User: What surface does this antibody Fv cover on its target, a DUF3572 domain-containing protein from Paracoccaceae?

Model: It covers a helical patch of charged and greasy side chains, along with the loop at the target's C-terminus. Every structure and binding outcome here is computed, not measured.

User: The target is: MAAAGRNSPTDFAEALALKALEFLSRRGDLLNVFLGSTGMSADDLRARLSDPEVLAAAMDFLMLDDRWVVDFATEAGINPEKILAVRRQLPGGDLPHWT

The starting design is: VH: QVQLQQSDAELVKPGASVKISCKASGYLFTIYDMHWAKQKPEQGLEWIGYINPATGSTKYNEKFKGKATLTADKSSSTAYMQLNSLTSEDSAVYFCKRSPRDHWGQGTTLTVSS VL: DIQMTQSPASLSVSVGETVTITCRASENINDRLAWYQQKQGKSPQLLVYAASKRADGVPSRFSGSGSGTQYSLKINSLQSEDFGSYYCQHGNSWPVTFGGGTRLEIK

In silico complex, binder last:
Amino acid sequence: MAAAGRNSPTDFAEALALKALEFLSRRGDLLNVFLGSTGMSADDLRARLSDPEVLAAAMDFLMLDDRWVVDFATEAGINPEKILAVRRQLPGGDLPHWT
Amino acid sequence: QVQLQQSDAELVKPGASVKISCKASGYLFTIYDMHWAKQKPEQGLEWIGYINPATGSTKYNEKFKGKATLTADKSSSTAYMQLNSLTSEDSAVYFCKRSPRDHWGQGTTLTVSS
Amino acid sequence: DIQMTQSPASLSVSVGETVTITCRASENINDRLAWYQQKQGKSPQLLVYAASKRADGVPSRFSGSGSGTQYSLKINSLQSEDFGSYYCQHGNSWPVTFGGGTRLEIK
Repeated sequence: MAAAGRNSPTDFAEALALKALEFLSRRGDLLNVFLGSTGMSADDLRARLSDPEVLAAAMDFLMLDDRWVVDFATEAGINPEKILAVRRQLPGGDLPHWT
Repeated sequence: QVQLQQSDAELVKPGASVKISCKASGYLFTIYDMHWAKQKPEQGLEWIGYINPATGSTKYNEKFKGKATLTADKSSSTAYMQLNSLTSEDSAVYFCKRSPRDHWGQGTTLTVSS
Repeated sequence: DIQMTQSPASLSVSVGETVTITCRASENINDRLAWYQQKQGKSPQLLVYAASKRADGVPSRFSGSGSGTQYSLKINSLQSEDFGSYYCQHGNSWPVTFGGGTRLEIK
């Protein structure tokens, strides 16, 4: 795949965030809640799957529940301790994470 | 249920050091950064810094460099803040706070008496 | 550091009144502003983030507004449980900083 040649931390973060969207889509009404929180329709989301702002929003939504974070990291085969580092590679990641 | 339990109030003399603890439960301690904040009576809050419990990496507000030292113990799920060279200006309530989301410790009152 | 100037410092009002608290930032903070409520002897609790988004469980009588350097928290139809202190806080850059607070007291 063309993505197999990507080596930047940003590229990894975007790929992982896309997997997070897939994770959310398979769990009850979570995708619908996410769409509602962003004001997007499902069609909007499909058109913007490569948009780093949308991918950052998906990671922010995932982080609303500690159990989702752990389950996602397990499914994705990454250490859950890395989730914050991944988020920091996406738009808004340089902003204070106080709130 | 995320809980952050802080150590008891402290009464200390100027020039001493104190170590305030923040024990976390209800989540995997190493996943999220732990922040610390200071609140003097009837005043606003000041951000002190944060620690990544997984790596020990820290970030400090410049105002608190040299005053505060943040550490974490993974085995006990406890974050610590040491305050050095205490003066009356250090008398305050100190909070730990997890990021993200709004999870706060109950606060630890420090009184530095002359 | 970004300075947050909050006004008024205190306010004495009756239940049922509408209250507006303001916060001015020394530079543009791009809607990265939060409001906290703190009851005496308790930790702060988030009311509003991103200037205008209510945190989960916050009554609709609380609303945030503003942009750029000027922000407000409005409390419609004040209830007895709303008395306490209120703080604004910017999240635009490190260090995050807080307003000096507004003590809301019953008249």

How does it sit?

Model: Numbering runs sequentially along each chain, and residues without a heavy-chain or light-chain label are the target's. The first heavy-chain CDR lies against the helices near Asp66, Glu81 and Arg88, while Trp98 tucks between the two antibody chains.

User: For the first round, true or false: heavy-chain D33E, in CDR-H1, weakens binding.

Model: False, predicted binding strengthens, and this becomes the best design so far. Heavy-chain Asp33 forms a salt bridge with Arg88 and a hydrogen bond with His97. Glutamate keeps the bridge and trades His97 for packing against Leu84. Contacts around Asp66 also rearrange, so the source of the gain is uncertain.

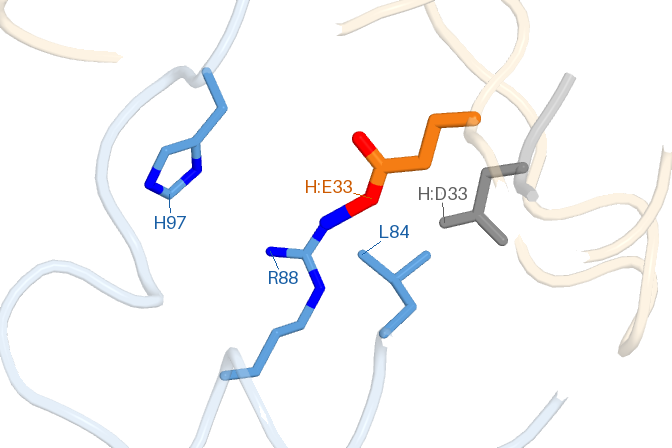
Heavy-chain D33E beside Leu84, Arg88 and His97, with the old side chain gray, the new one orange and target residues blue. Here and below, any dashes link polar atoms that lie close in one sampled model; only those that persist from model to model count as bonds in the text.

User: Up, down or flat: binding after light-chain S93P, in CDR-L3?

Model: Sharply down, in the prediction. The serine only grazes Pro96, and the proline variant has no reliable bound structure. Proline may distort the loop by restricting its backbone, but the contacts cannot tell us.

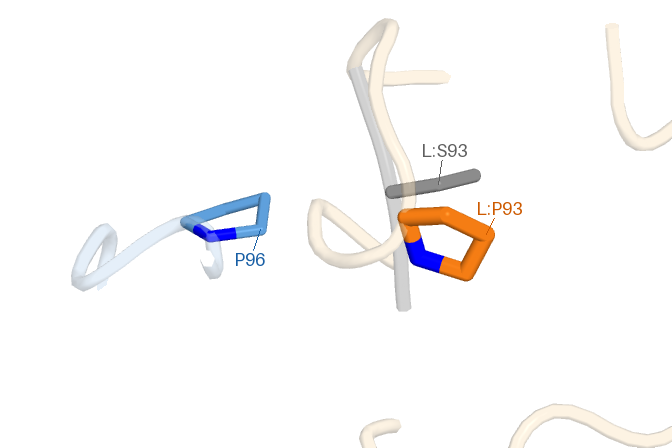
Light-chain S93P near Pro96, with the variant laid onto the earlier design's pose.

User: Is heavy-chain E33Q a favourable substitution?

Model: No, it is predicted to be strongly unfavourable. Glutamine is about the size of glutamate but uncharged. It loses the Arg88 salt bridge and merely brushes Leu84 and Pro96, suggesting that negative charge matters here.

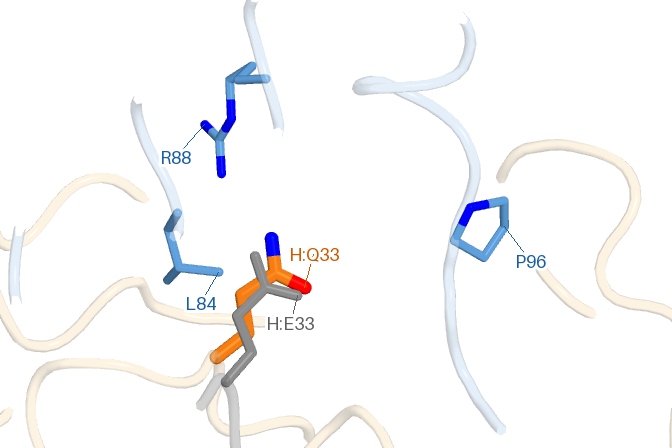
Heavy-chain E33Q with Leu84, Arg88 and Pro96.

User: What happens to affinity with heavy-chain P100Y, in CDR-H3?

Model: Predicted affinity rises, and the tyrosine is carried forward. Proline makes only glancing contact with the target. Tyrosine packs against Asp60, Met63 and His97, hydrogen-bonds to Asp60, and makes a backbone-to-backbone hydrogen bond with His97. Its ring and hydroxyl seem suited to this partly greasy, partly polar space between helix and tail.

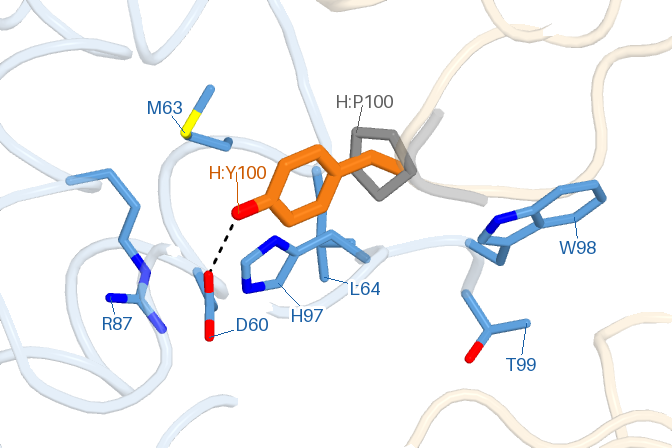
Heavy-chain P100Y among Asp60, Met63, Leu64 and His97.

User: True or false: heavy-chain I31L, in CDR-H1, weakens binding.

Model: True, predicted binding is much weaker. Isoleucine rests against Asp66, Val69 and Pro80, whereas the leucine variant cannot be placed with confidence. Leucine branches farther from the backbone, so shape may be the problem.

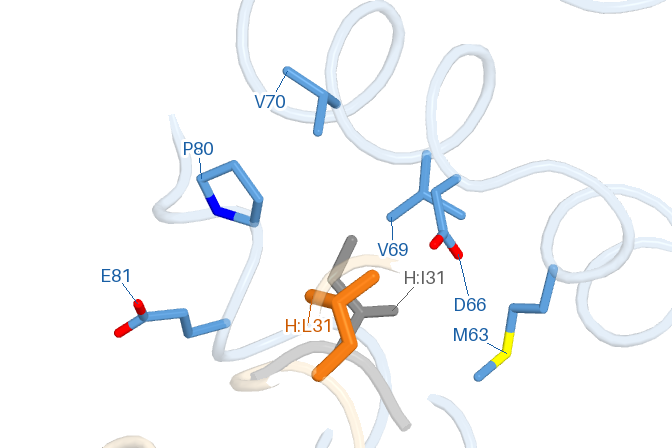
Heavy-chain I31L near Asp66, Val69 and Pro80.

User: Up, down or flat after light-chain G91E, in CDR-L3?

Model: Up, by prediction, making this the best design so far. Glycine scarcely reaches Leu95 and Pro96. Glutamate packs against Trp98 and Thr99 and hydrogen-bonds to their backbone and to the Thr99 side chain. It plausibly fills space that glycine leaves empty beside the tail.

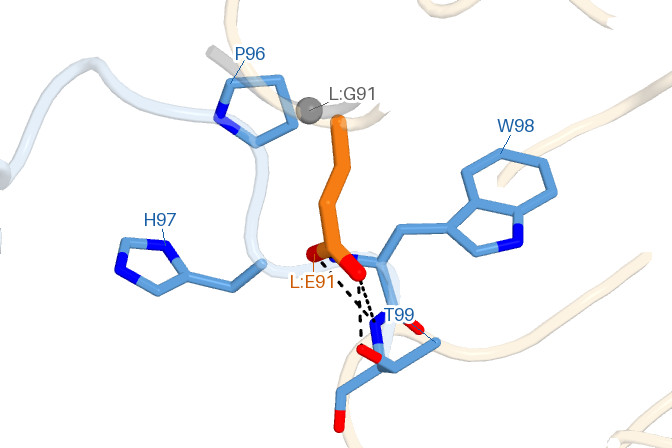
Light-chain G91E beside Pro96, His97, Trp98 and Thr99.

User: Is heavy-chain R101V, in CDR-H3, favourable?

Model: It is predicted to be neutral, so arginine stays. Valine gives up the hydrogen bonds to the backbone of Leu64 and Thr99 but still packs against Leu64. That nonpolar contact may be enough.

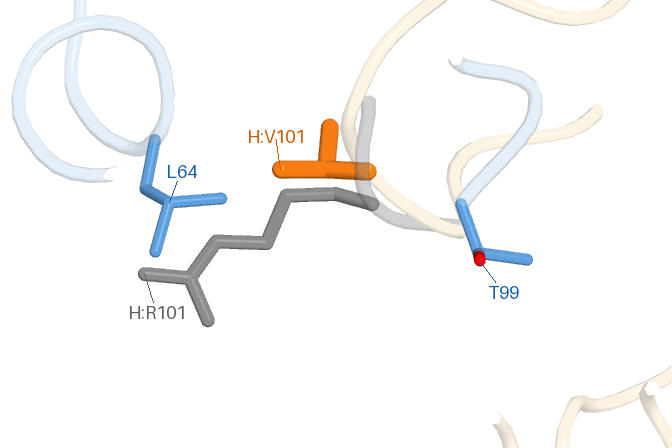
Heavy-chain R101V with Leu64 and Thr99.

User: What does heavy-chain Y32F, in CDR-H1, do to affinity?

Model: Modelled affinity falls. Both rings pack against Met63 and Asp66, but phenylalanine lacks the hydroxyl and loses the hydrogen bonds to the target's backbone there. Those bonds probably help anchor the loop.

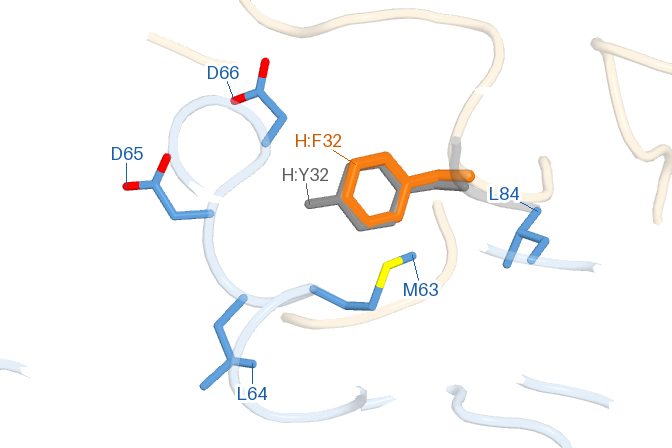
Heavy-chain Y32F near Met63, Asp65 and Asp66.

User: True or false: heavy-chain Y100N weakens binding.

Model: True, it is expected to weaken. Asparagine makes backbone hydrogen bonds with His97 and Trp98, but loses tyrosine's packing and its bond to Asp60. It is probably too small to span the gap.

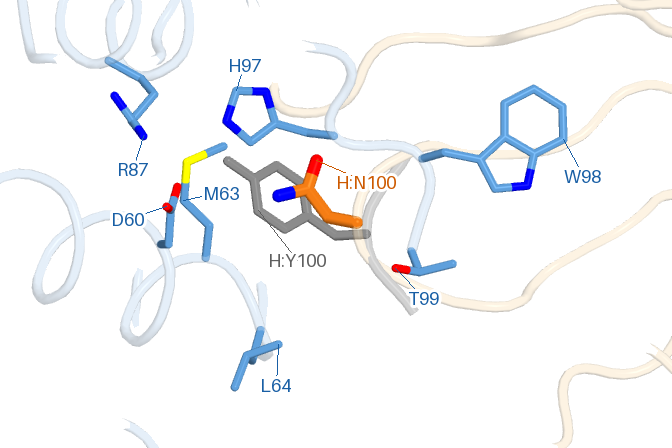
Heavy-chain Y100N among Asp60, Met63, His97 and Trp98.

User: Up, down or flat after light-chain N92S, in CDR-L3?

Model: Predicted binding is flat, and asparagine stays. Either residue only skims Leu95 and Pro96, so there seems little to gain or lose.

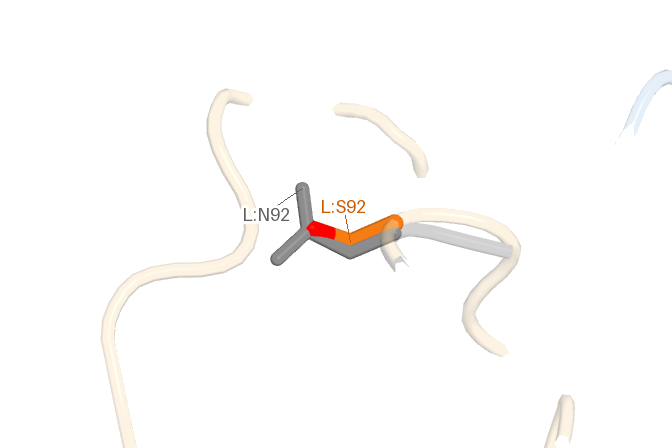
Light-chain N92S, with no target residue close enough to be drawn.

User: Is light-chain E91F favourable?

Model: It is computed to be neither helpful nor harmful, so glutamate remains. Phenylalanine loses the hydrogen bonds and the Thr99 contact, yet still packs against Trp98. Filling this space may matter more than charge, or the ring may compensate for the missing bonds.

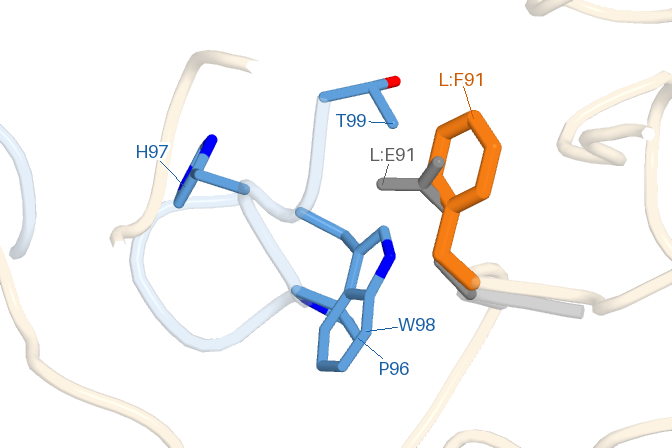
Light-chain E91F beside Pro96, Trp98 and Thr99.

User: What happens to affinity with heavy-chain Y100Q?

Model: Predicted affinity drops. Like asparagine, glutamine bonds through its backbone to His97 and Trp98 but loses the Asp60 and Met63 contacts. A longer amide apparently cannot replace the aromatic ring and its hydroxyl.

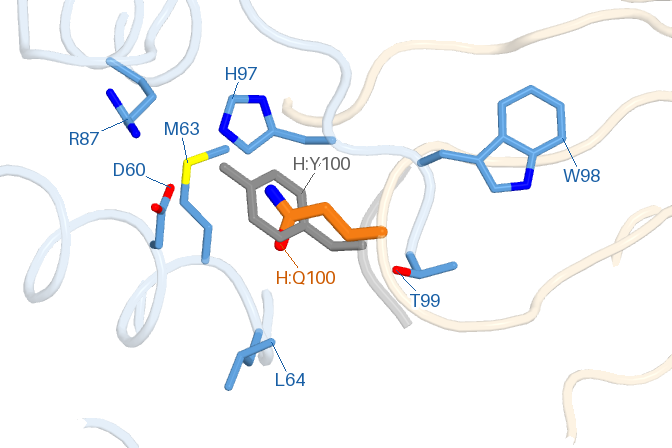
Heavy-chain Y100Q among Asp60, Met63, His97 and Trp98.

User: True or false: light-chain V96D, in CDR-L3, weakens binding.

Model: True, and the predicted loss is large. Valine packs against the target's Pro96 and Trp98. Aspartate contacts and hydrogen-bonds to His97 instead, and the whole binder shifts, losing CDR-H1 contacts with Asp66 and Pro80. A charge is probably costly in the greasy pocket around Trp98.

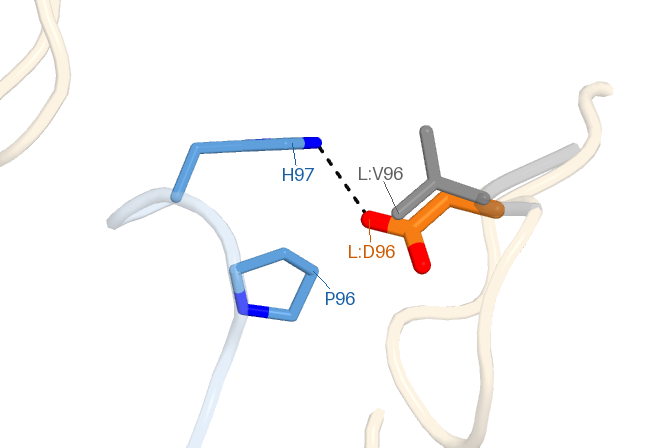
Light-chain V96D near Pro96 and His97, with the old binder laid onto the new pose.

User: Up, down or flat after heavy-chain I31V?

Model: Flat in the prediction, so isoleucine is kept. Valine holds on to Val69 and Pro80 while letting go of Asp66 and Ile83. Unlike leucine, it shares isoleucine's branching next to the backbone, which may be why it fits.

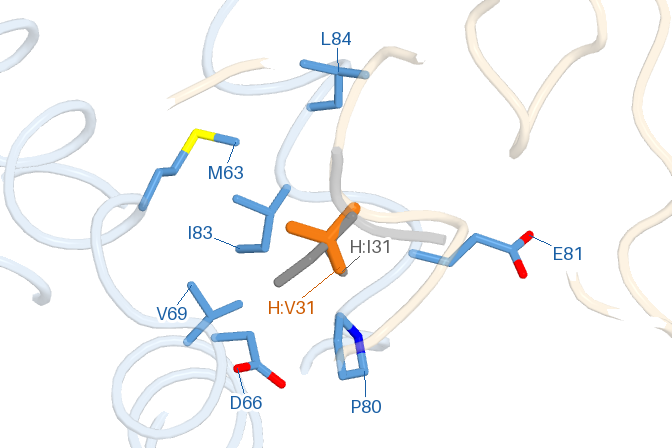
Heavy-chain I31V among Asp66, Val69, Pro80 and Ile83.

User: Is heavy-chain E33D, restoring the starting residue, favourable?

Model: It is predicted to be neutral, and glutamate stays. Aspartate loses the Arg88 salt bridge and hardly reaches Leu84, so the contacts don't explain the tie. Glutamate's earlier advantage seems to depend on the rest of the design. Given glutamine's result, negative charge near Arg88 may count for more than a direct bridge.

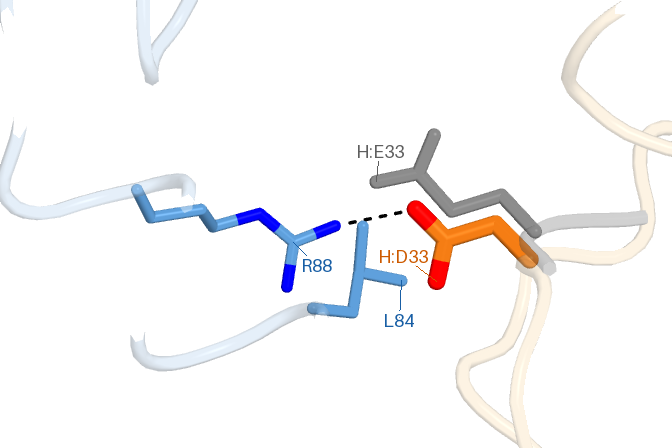
Heavy-chain E33D with Leu84 and Arg88.

User: What does heavy-chain S99F, in CDR-H3, do to affinity?

Model: Computed affinity falls. Serine sits lightly beside His97 and Trp98. Phenylalanine packs against His97, but heavy-chain Ile31 loses Ile83, and heavy-chain Lys74 loses its salt bridge with Glu81. The bulky ring may nudge the interface, though the cause is unclear.

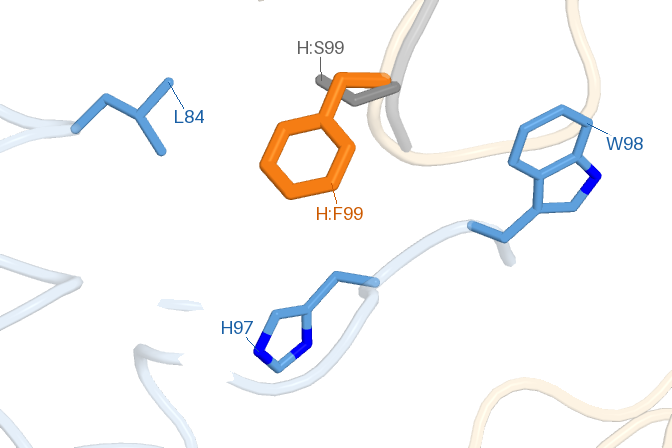
Heavy-chain S99F near Leu84, His97 and Trp98.

User: Which design is best overall?

Model: The one combining heavy-chain D33E and P100Y with light-chain G91E. It is predicted to bind far better than the start, and its interface is modelled with confidence.

Its sequence is: VH: QVQLQQSDAELVKPGASVKISCKASGYLFTIYEMHWAKQKPEQGLEWIGYINPATGSTKYNEKFKGKATLTADKSSSTAYMQLNSLTSEDSAVYFCKRSYRDHWGQGTTLTVSS VL: DIQMTQSPASLSVSVGETVTITCRASENINDRLAWYQQKQGKSPQLLVYAASKRADGVPSRFSGSGSGTQYSLKINSLQSEDFGSYYCQHENSWPVTFGGGTRLEIK

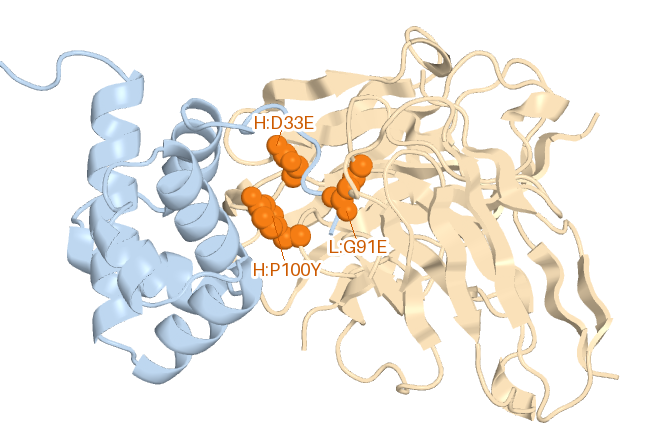
The whole final complex, with the target pale blue, the binder pale orange and the side chains that differ from the start as orange spheres.

User: So what does this target want from a binder?

Model: The predictions favor gripping the tail and the helices together. Trp98 sits in a largely nonpolar pocket that includes heavy-chain Trp47 and Trp104 and light-chain Val96 and Phe98. Beside it, light-chain position 91 does well with a sizeable side chain, either glutamate or phenylalanine. Heavy-chain position 100 prefers tyrosine, linking Asp60 and Met63 to His97.

Along the helices, they favor heavy-chain isoleucine or valine at 31 against Val69 and Pro80, tyrosine at 32 for its backbone-binding hydroxyl, and an acid at 33 near Arg88. Heavy-chain 101 and light-chain 92 each tolerate the alternative tried.

In the heavy chain, they advise against leucine at 31, phenylalanine at 32 or 99, glutamine at 33 and amide side chains at 100. In the light chain, the largest predicted losses come from proline at 93 and aspartate at 96.